Substitutions in a minibinder against a pili assembly chaperone

The target is a pili assembly chaperone N-terminal domain-containing protein from Rhodobacterales: MVLVLTLAAATVAAADEFSVSPTRLRVPATERVATLTVMSSGSGVSDGQVRVMRWHNENGRNELEPTRDVTASPPSMRMKGNQEITIRLVRKSKKPVRGEECYRVLIDKLPKPAGSEPQVAFTVRQSVPLCFGGAP

The starting design is a minibinder of 67 residues: SKILRRIEVEKIDPDDPSPIKYPIFYVDINSPEGIEIVKELAKKTFADQPELYEKFLEKLEKLIEEQ

Predicted complex (target, then binder):
């Protein structure tokens, strides 16, 4: 009597990650503010960080570089289960937007210090596109 | 004291502006047990993206060699 077989081990993976909305941000060239909602789930406390990088994706290149032209507020947060927080993203550059100007908003969930010293930790970063100007 | 090294494999599709989720792994590279655990974790994480698992292994090997 044999049975079974199979299966796809579920990736029940510790997908302990924040949820973000919206999943992409497009801002008219005449505006300079966007908002992003970050949602935590579960029962524990989670720490996060937000960074904004300039995104160059022309000519087959795919590069991120540091920038001060867009800032995120707050740049870090501590969230308890089922908590929601709004991140405000503000373009600070005084140069007019020419064509399309894109960034990636990086939302990191930080590894949690443990009482014992773990040899491994795992987190998830989300990279949300934020573009100013350009066609809809 | 222990220092966990950070390994991230980035893949951004310039033709697709959708959000991308990047797994970030932290490992004590002086721990053989830790190295085994993190390899298994990355293998499961990239089960349907073997090229990303290979890039993870390359980065892990580079970290081990740079000591």
């Amino acid at each position: 009597m044999v049975l079974v077989l199979t299966l796809a081990a579920a990736t029940v993976a510790a997908a302990d990650e924040f949820s973000v909305s919206p999943t992409r941000l497009r801002v008219p060239a005449t505006e300079r503010v966007a908002t992003l909602t970050v949602m935590s789930s579960g029962s524990g406390v989670s720490d996060g960080q937000v960074r904004v990088m300039r995104w160059h994706n022309e000519n087959g290149r795919n590069e991120l570089e540091p920038t001060r032209d867009v800032t995120a507020s707050p740049p870090s947060m501590r969230m308890k289960g089922n908590q929601e927080i709004t991140i405000r993203l503000v373009r600070k550059s005084k140069k007019p937007v020419r064509g399309e100007e894109c960034y990636r908003v990086l939302i990191d969930k930080l590894p949690k210090p443990a009482g014992s010293e773990p040899q491994v930790a795992f987190t998830v970063r989300q990279s949300v596109p934020l573009c100013f100007g350009g066609a809809p | 004291s222990k220092i966990l090294r950070r390994i991230e494999v980035e893949k951004i599709d310039p033709d697709d502006p959708s959000p991308i989720k990047y797994p970030i792994f932290y490992v004590d590279i002086n721990s053989p047990e830790g190295i085994e655990i993190v390899k298994e974790l990355a293998k499961k994480t990239f089960a349907d993206q073997p090229e990303l698992y290979e890039k993870f292994l390359e980065k892990l090997e580079k970290l081990i060699e740079e000591q």

The site centres on a target strand running from Val120 to Pro129, with loop residues such as Glu17, Thr23, Pro111 and Gln119 around it. The binder lays its second strand alongside, with Ile20, Tyr22, Ile24 and Tyr26 making backbone hydrogen bonds to the target's Ser127, Arg125, Thr123 and Ala121. All structures and outcomes here are computed, not measured. Each mutant is made from the best design so far and compared with it, and only improvements are carried forward.

We begin with E8K, in the binder's first strand, where Glu8 forms a salt bridge with target Arg125. With lysine there, the binder is predicted to bind far less tightly, and no reliable complex emerges. Binder Arg6 already lies near Arg125, so another positive charge probably adds repulsion.

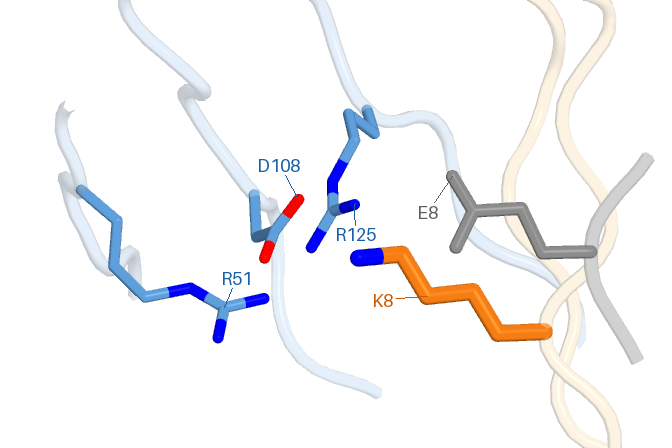
E8K superimposed near target Arg51, Asp108 and Arg125, with the old side chain gray, the new one orange and target residues blue. Dashes in these pictures mark polar contacts in a single prediction; the text goes by what most predictions agree on, which may be fewer bonds.

T45W enlarges a residue in the binder's first helix that only grazes target Phe122. The mutant is predicted to perform about on par with the starting design, and it is not kept. Trp45 reaches target Phe122 and Val124, but binder Leu41 loses its contact with Phe122, so gain and loss may cancel.

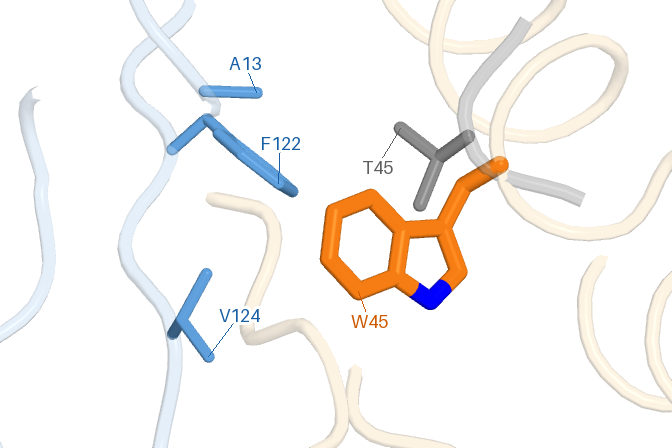
T45W beside target Ala13, Phe122 and Val124.

Y26M replaces the binder strand tyrosine that rests against target Pro111 and Ala121. With methionine in place, modelled binding is worse. Met26 keeps the backbone hydrogen bond and touches target Ala121 and Phe122, but no longer Pro111. A flexible chain seems a poor substitute for a broad ring against that proline.

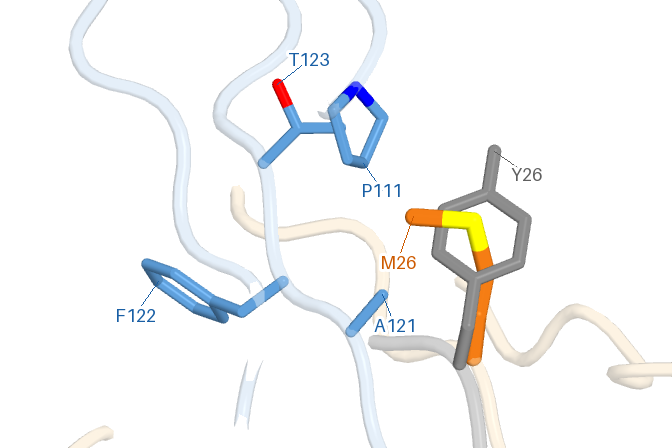
Y26M among target Pro111, Ala121, Phe122 and Thr123.

Next door, F25S puts serine where the binder's Phe25 meets target Phe122. This is expected to impair binding severely, and the mutant has no convincing placement on the target. A small polar side chain presumably cannot cover the hydrophobic surface that the ring did.

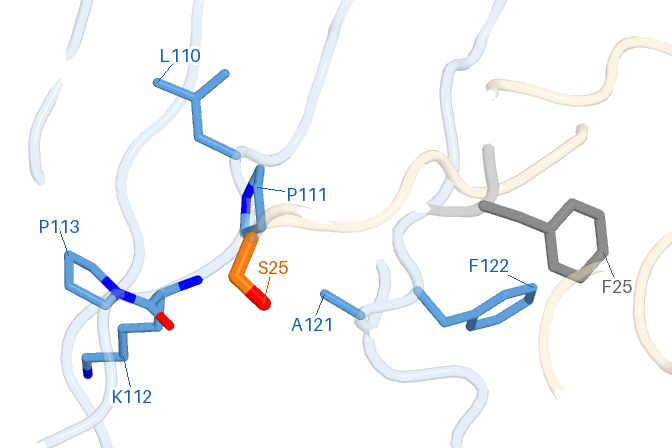
F25S superimposed near target Pro111, Ala121 and Phe122.

K21Q and V27Y come together in the binder's second strand. Lys21 lies against target Gln126 and forms a salt bridge with Glu17, while Val27 only brushes target Gln119 and Val120. With both substitutions, predicted binding is far weaker, and the arrangement of the complex is uncertain. The lost charge, the added bulk or both could be responsible.

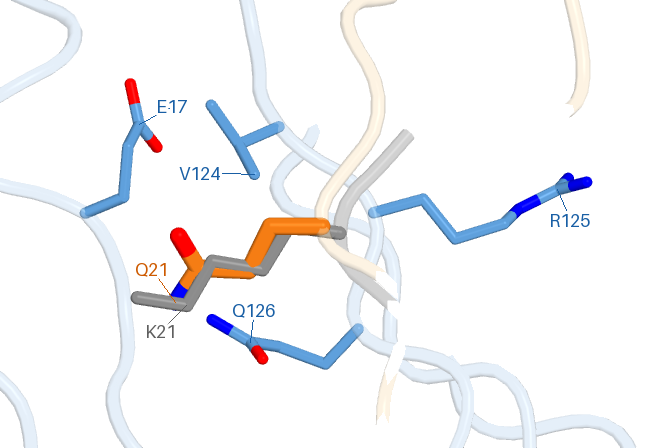
K21Q with target Glu17, Val124, Arg125 and Gln126.

Another mutant combines I24M and S31G. The binder's Ile24 leans on target Arg125, and its Ser31, in a loop, touches target Gln119. The pair performs far worse than the starting design in the prediction. The binder shifts, neither new residue holds a steady contact, and packing against target Glu17 and Phe122 is reduced. Losing a strand-favoring isoleucine and gaining a flexible glycine could each loosen the paired segment.

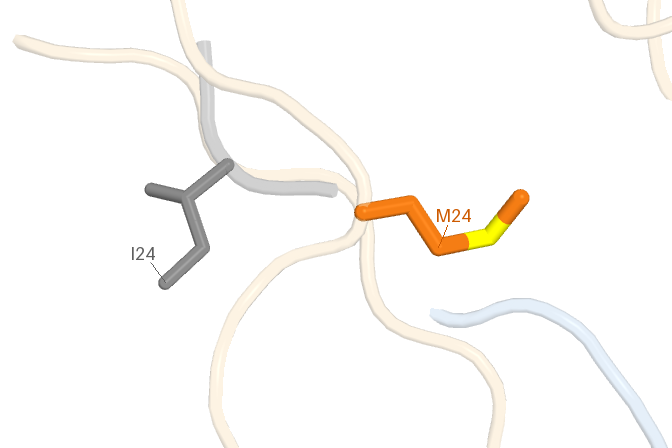
I24M, with the two binders superimposed.

Y22H changes a binder strand residue lying across target Arg125 and Ser127, and its companion L41F changes a helix residue touching target Phe122. With these in place, computed binding is much worse. There is no dependable bound structure, so contacts cannot tell us whether the smaller ring at 22 or the larger residue at 41 matters more.

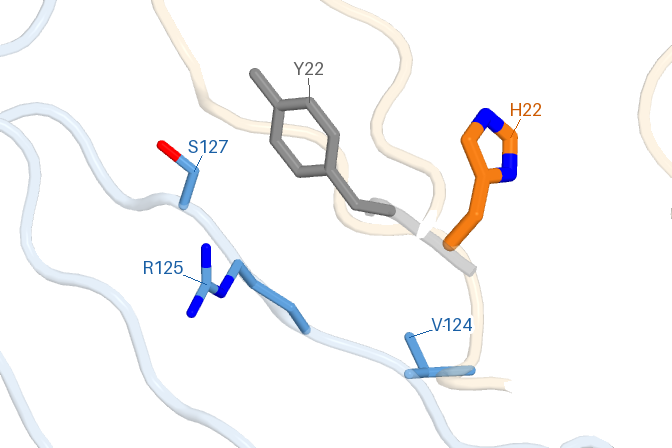
Y22H superimposed beside target Val124, Arg125 and Ser127.

L4R alters a binder loop leucine that touches target Gln119, and comes with Y26M, again replacing the ring against target Pro111. Together they are predicted to impair binding greatly, leaving no well-defined complex. Y26M alone costs less, which suggests that Arg4 adds a penalty, at least in this combination.

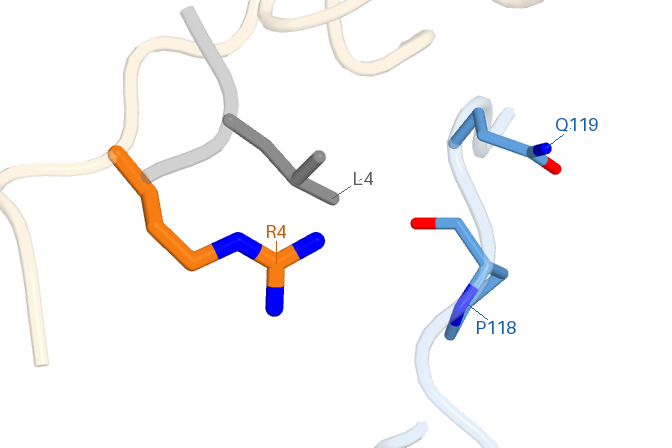
L4R superimposed next to target Pro118 and Gln119.

I24Y puts an aromatic ring on the binder residue that pairs with target Thr123 and leans on Arg125. With tyrosine, the binder is expected to bind far less tightly, and it cannot be placed with confidence. The position may need a compact, branched side chain, which would also fit the mutant containing I24M.

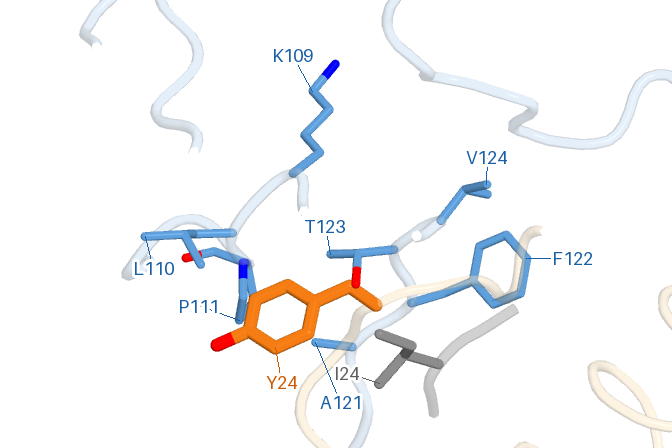
I24Y superimposed near target Pro111, Phe122 and Thr123.

Y26R swaps the binder ring beside target Pro111 and Ala121 for a long, charged side chain. In the modelling, this mutant fares far worse than the starting design and finds no clear way to dock. A charge is probably ill suited to that small nonpolar patch.

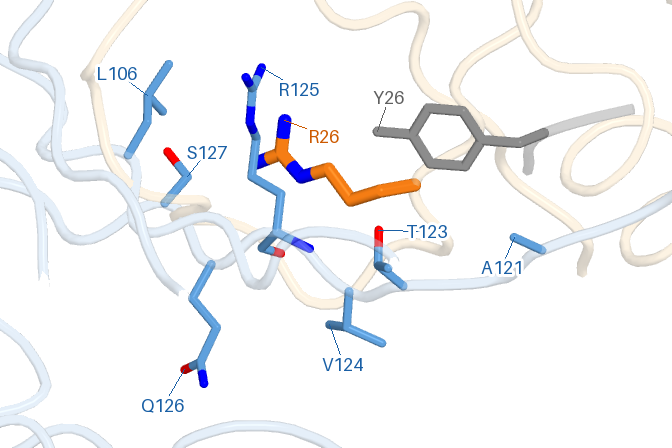
Y26R superimposed, with target Ala121, Thr123 and Arg125 among the residues drawn.

F25L keeps binder position 25 hydrophobic but removes the ring that meets target Phe122. With leucine in place, predicted binding is far worse, again without a trustworthy complex. Taken with F25S, this suggests that the size or flat face of phenylalanine matters beyond its hydrophobicity.

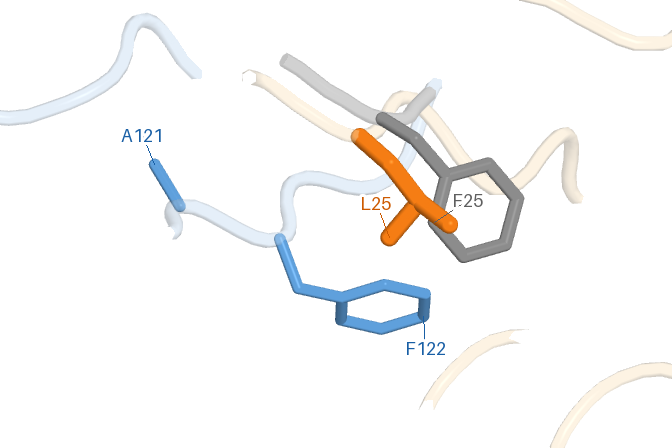
F25L beside target Ala121 and Phe122.

P23F replaces a proline in the middle of the binder's pairing strand, also in contact with target Phe122. The substitution is predicted to improve binding greatly, and this becomes the best design so far. Phe23 covers both Phe122 and Val124, neighbours on one face of the target strand. The ring probably fills that hydrophobic surface better, and removing proline may let the strand pair more regularly. Elsewhere, binder Ser18 gains packing with target Pro129, and binder Ile24 with target Thr123. Binder Ile12 leaves target Trp55 and binder Glu8 loses its salt bridge, so neither contact seems essential.

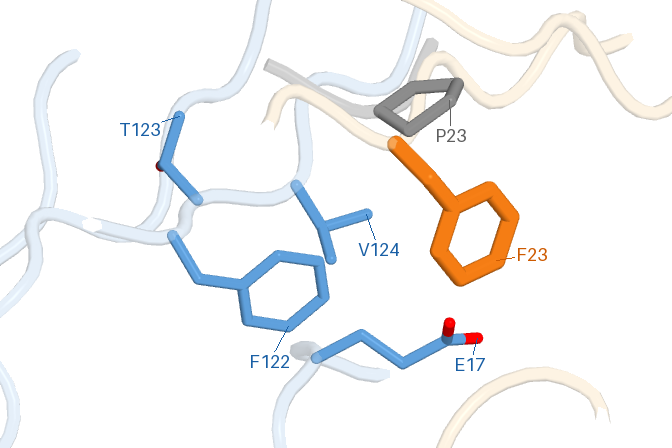
P23F with target Glu17, Phe122, Thr123 and Val124.

On this Phe23 background, D16H and P19I change the binder loop leading into the pairing strand. Both old residues touch target Thr23, and Asp16 also hydrogen bonds to it. With the pair, the binder is predicted to bind more tightly, and both are carried forward. His16 stays against Thr23 without the hydrogen bond, while Ile19 touches target Thr23 and Val128. The extra nonpolar contact is a plausible reason, though neither substitution is tested alone.

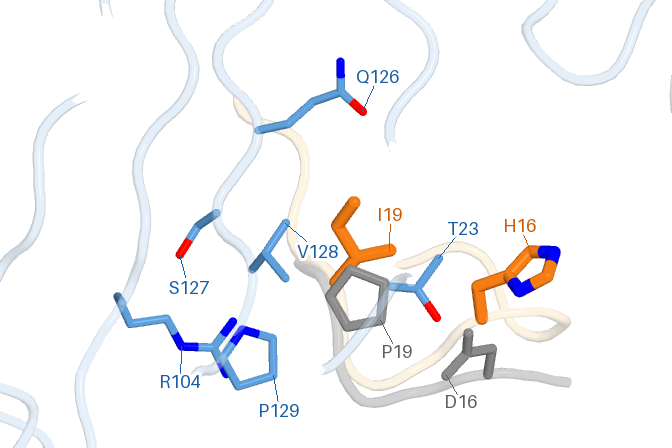
P19I and D16H near target Thr23, Val128 and Pro129.

K21D reverses the charge of the binder lysine that pairs with target Glu17 and lies along Gln126. The mutant is computed to perform worse than the best design so far. Asp21 hydrogen bonds to Gln126, but the salt bridge and packing are gone. A long, positive side chain seems to suit the neighbourhood of Glu17, consistent with the earlier mutant containing K21Q.

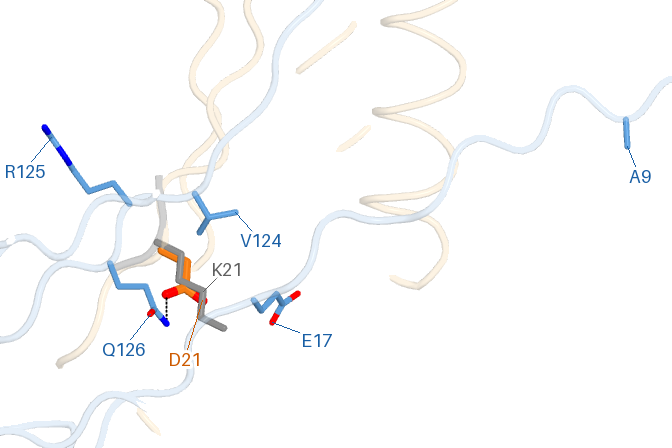
K21D with target Glu17, Arg125 and Gln126.

I20N and Y26W alter opposite ends of the binder's pairing strand, where Ile20 now rests on target Arg104 and Tyr26 on target Pro111 and Ala121. With both in place, modelled binding is worse. The backbone bonds survive, Asn20 trades packing for a hydrogen bond to Arg104, and Trp26 touches target Ala121 and Thr123 but misses Pro111. Either loss of packing could account for the result.

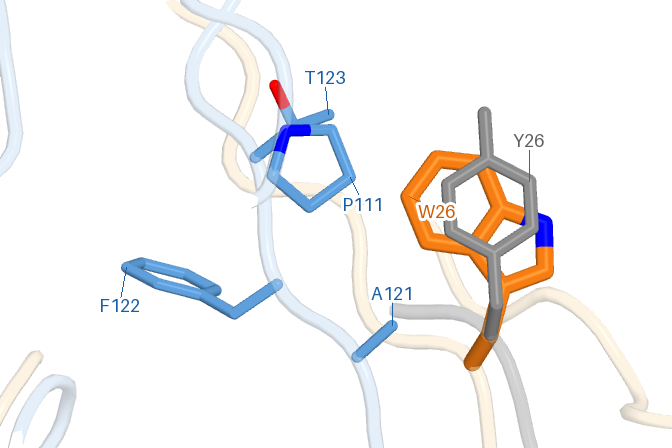
Y26W among target Pro111, Ala121, Phe122 and Thr123.

Y26N puts a short amide in place of the binder ring on target Pro111 and Ala121. It is expected to impair binding severely. The binder shifts, and Asn26 hydrogen bonds to the backbone of target Gly115 and Glu117. Backbone pairing with target Ala121 and Gln119 is lost, suggesting that the tyrosine helps hold this end of the strand in position.

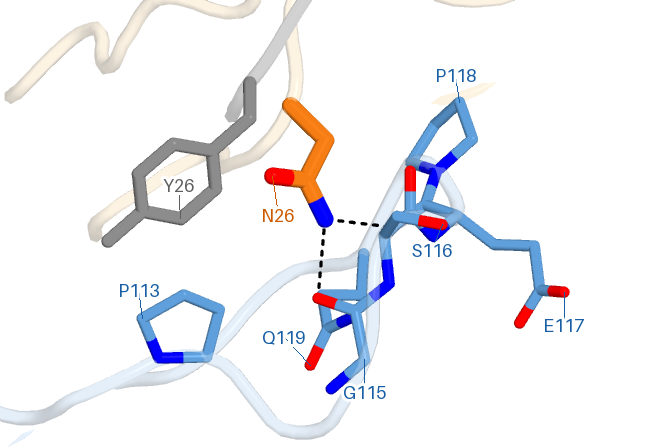
Y26N, with the binders superimposed, near target Gly115, Ser116 and Glu117.

H16D restores aspartate where the binder's His16 touches target Thr23, and comes with E33K, at a helix position that just skims target Gln119. With these two, the binder is predicted to bind less tightly. Asp16 forms a salt bridge with target Arg24, and Lys33 remains peripheral. Binder Ser18 loses its packing against Arg24, and binder Ile19 against target Val128, which may outweigh the new bridge, although the two substitutions cannot be separated.

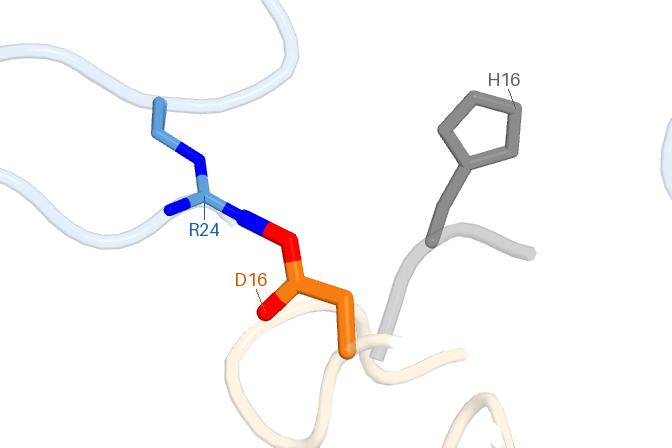
H16D, with the binders superimposed, beside target Arg24.

The best design overall carries D16H, P19I and P23F, and is predicted to bind far better than the start, with a confidently modelled interface: SKILRRIEVEKIDPDHPSIIKYFIFYVDINSPEGIEIVKELAKKTFADQPELYEKFLEKLEKLIEEQ

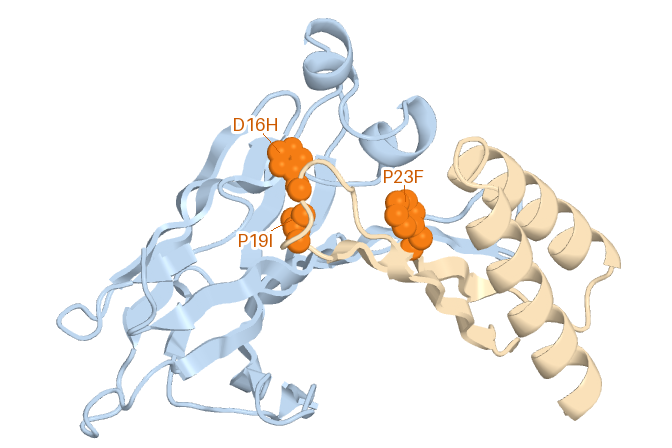
The whole final complex, with the target pale blue, the binder pale orange and the side chains that differ from the start as orange spheres.

For this target, the predictions favor a binder strand that pairs through the backbone at positions 20, 22, 24 and 26, continuing into the loop at 28. Along it, they favor phenylalanines at 23 and 25 to cover target Phe122 and Val124, with Phe23 the clearest single gain. They also prefer tyrosine at 26 against target Pro111, lysine at 21 opposite target Glu17, and a compact isoleucine at 24. The binder's helix adds hydrophobic cover, with Ile37 and Val38 on target Val120 and Leu41 on target Phe122. Support for binder His16, Ile19, Ile20 and Tyr22 is less direct, since it comes from paired substitutions.

The predictions argue against a positive charge at binder position 8, a negative one at 21, a bulky ring at 24, and giving up Phe25 or Tyr26. A new hydrogen bond or salt bridge that comes at the expense of existing packing generally looks a poor trade on this surface.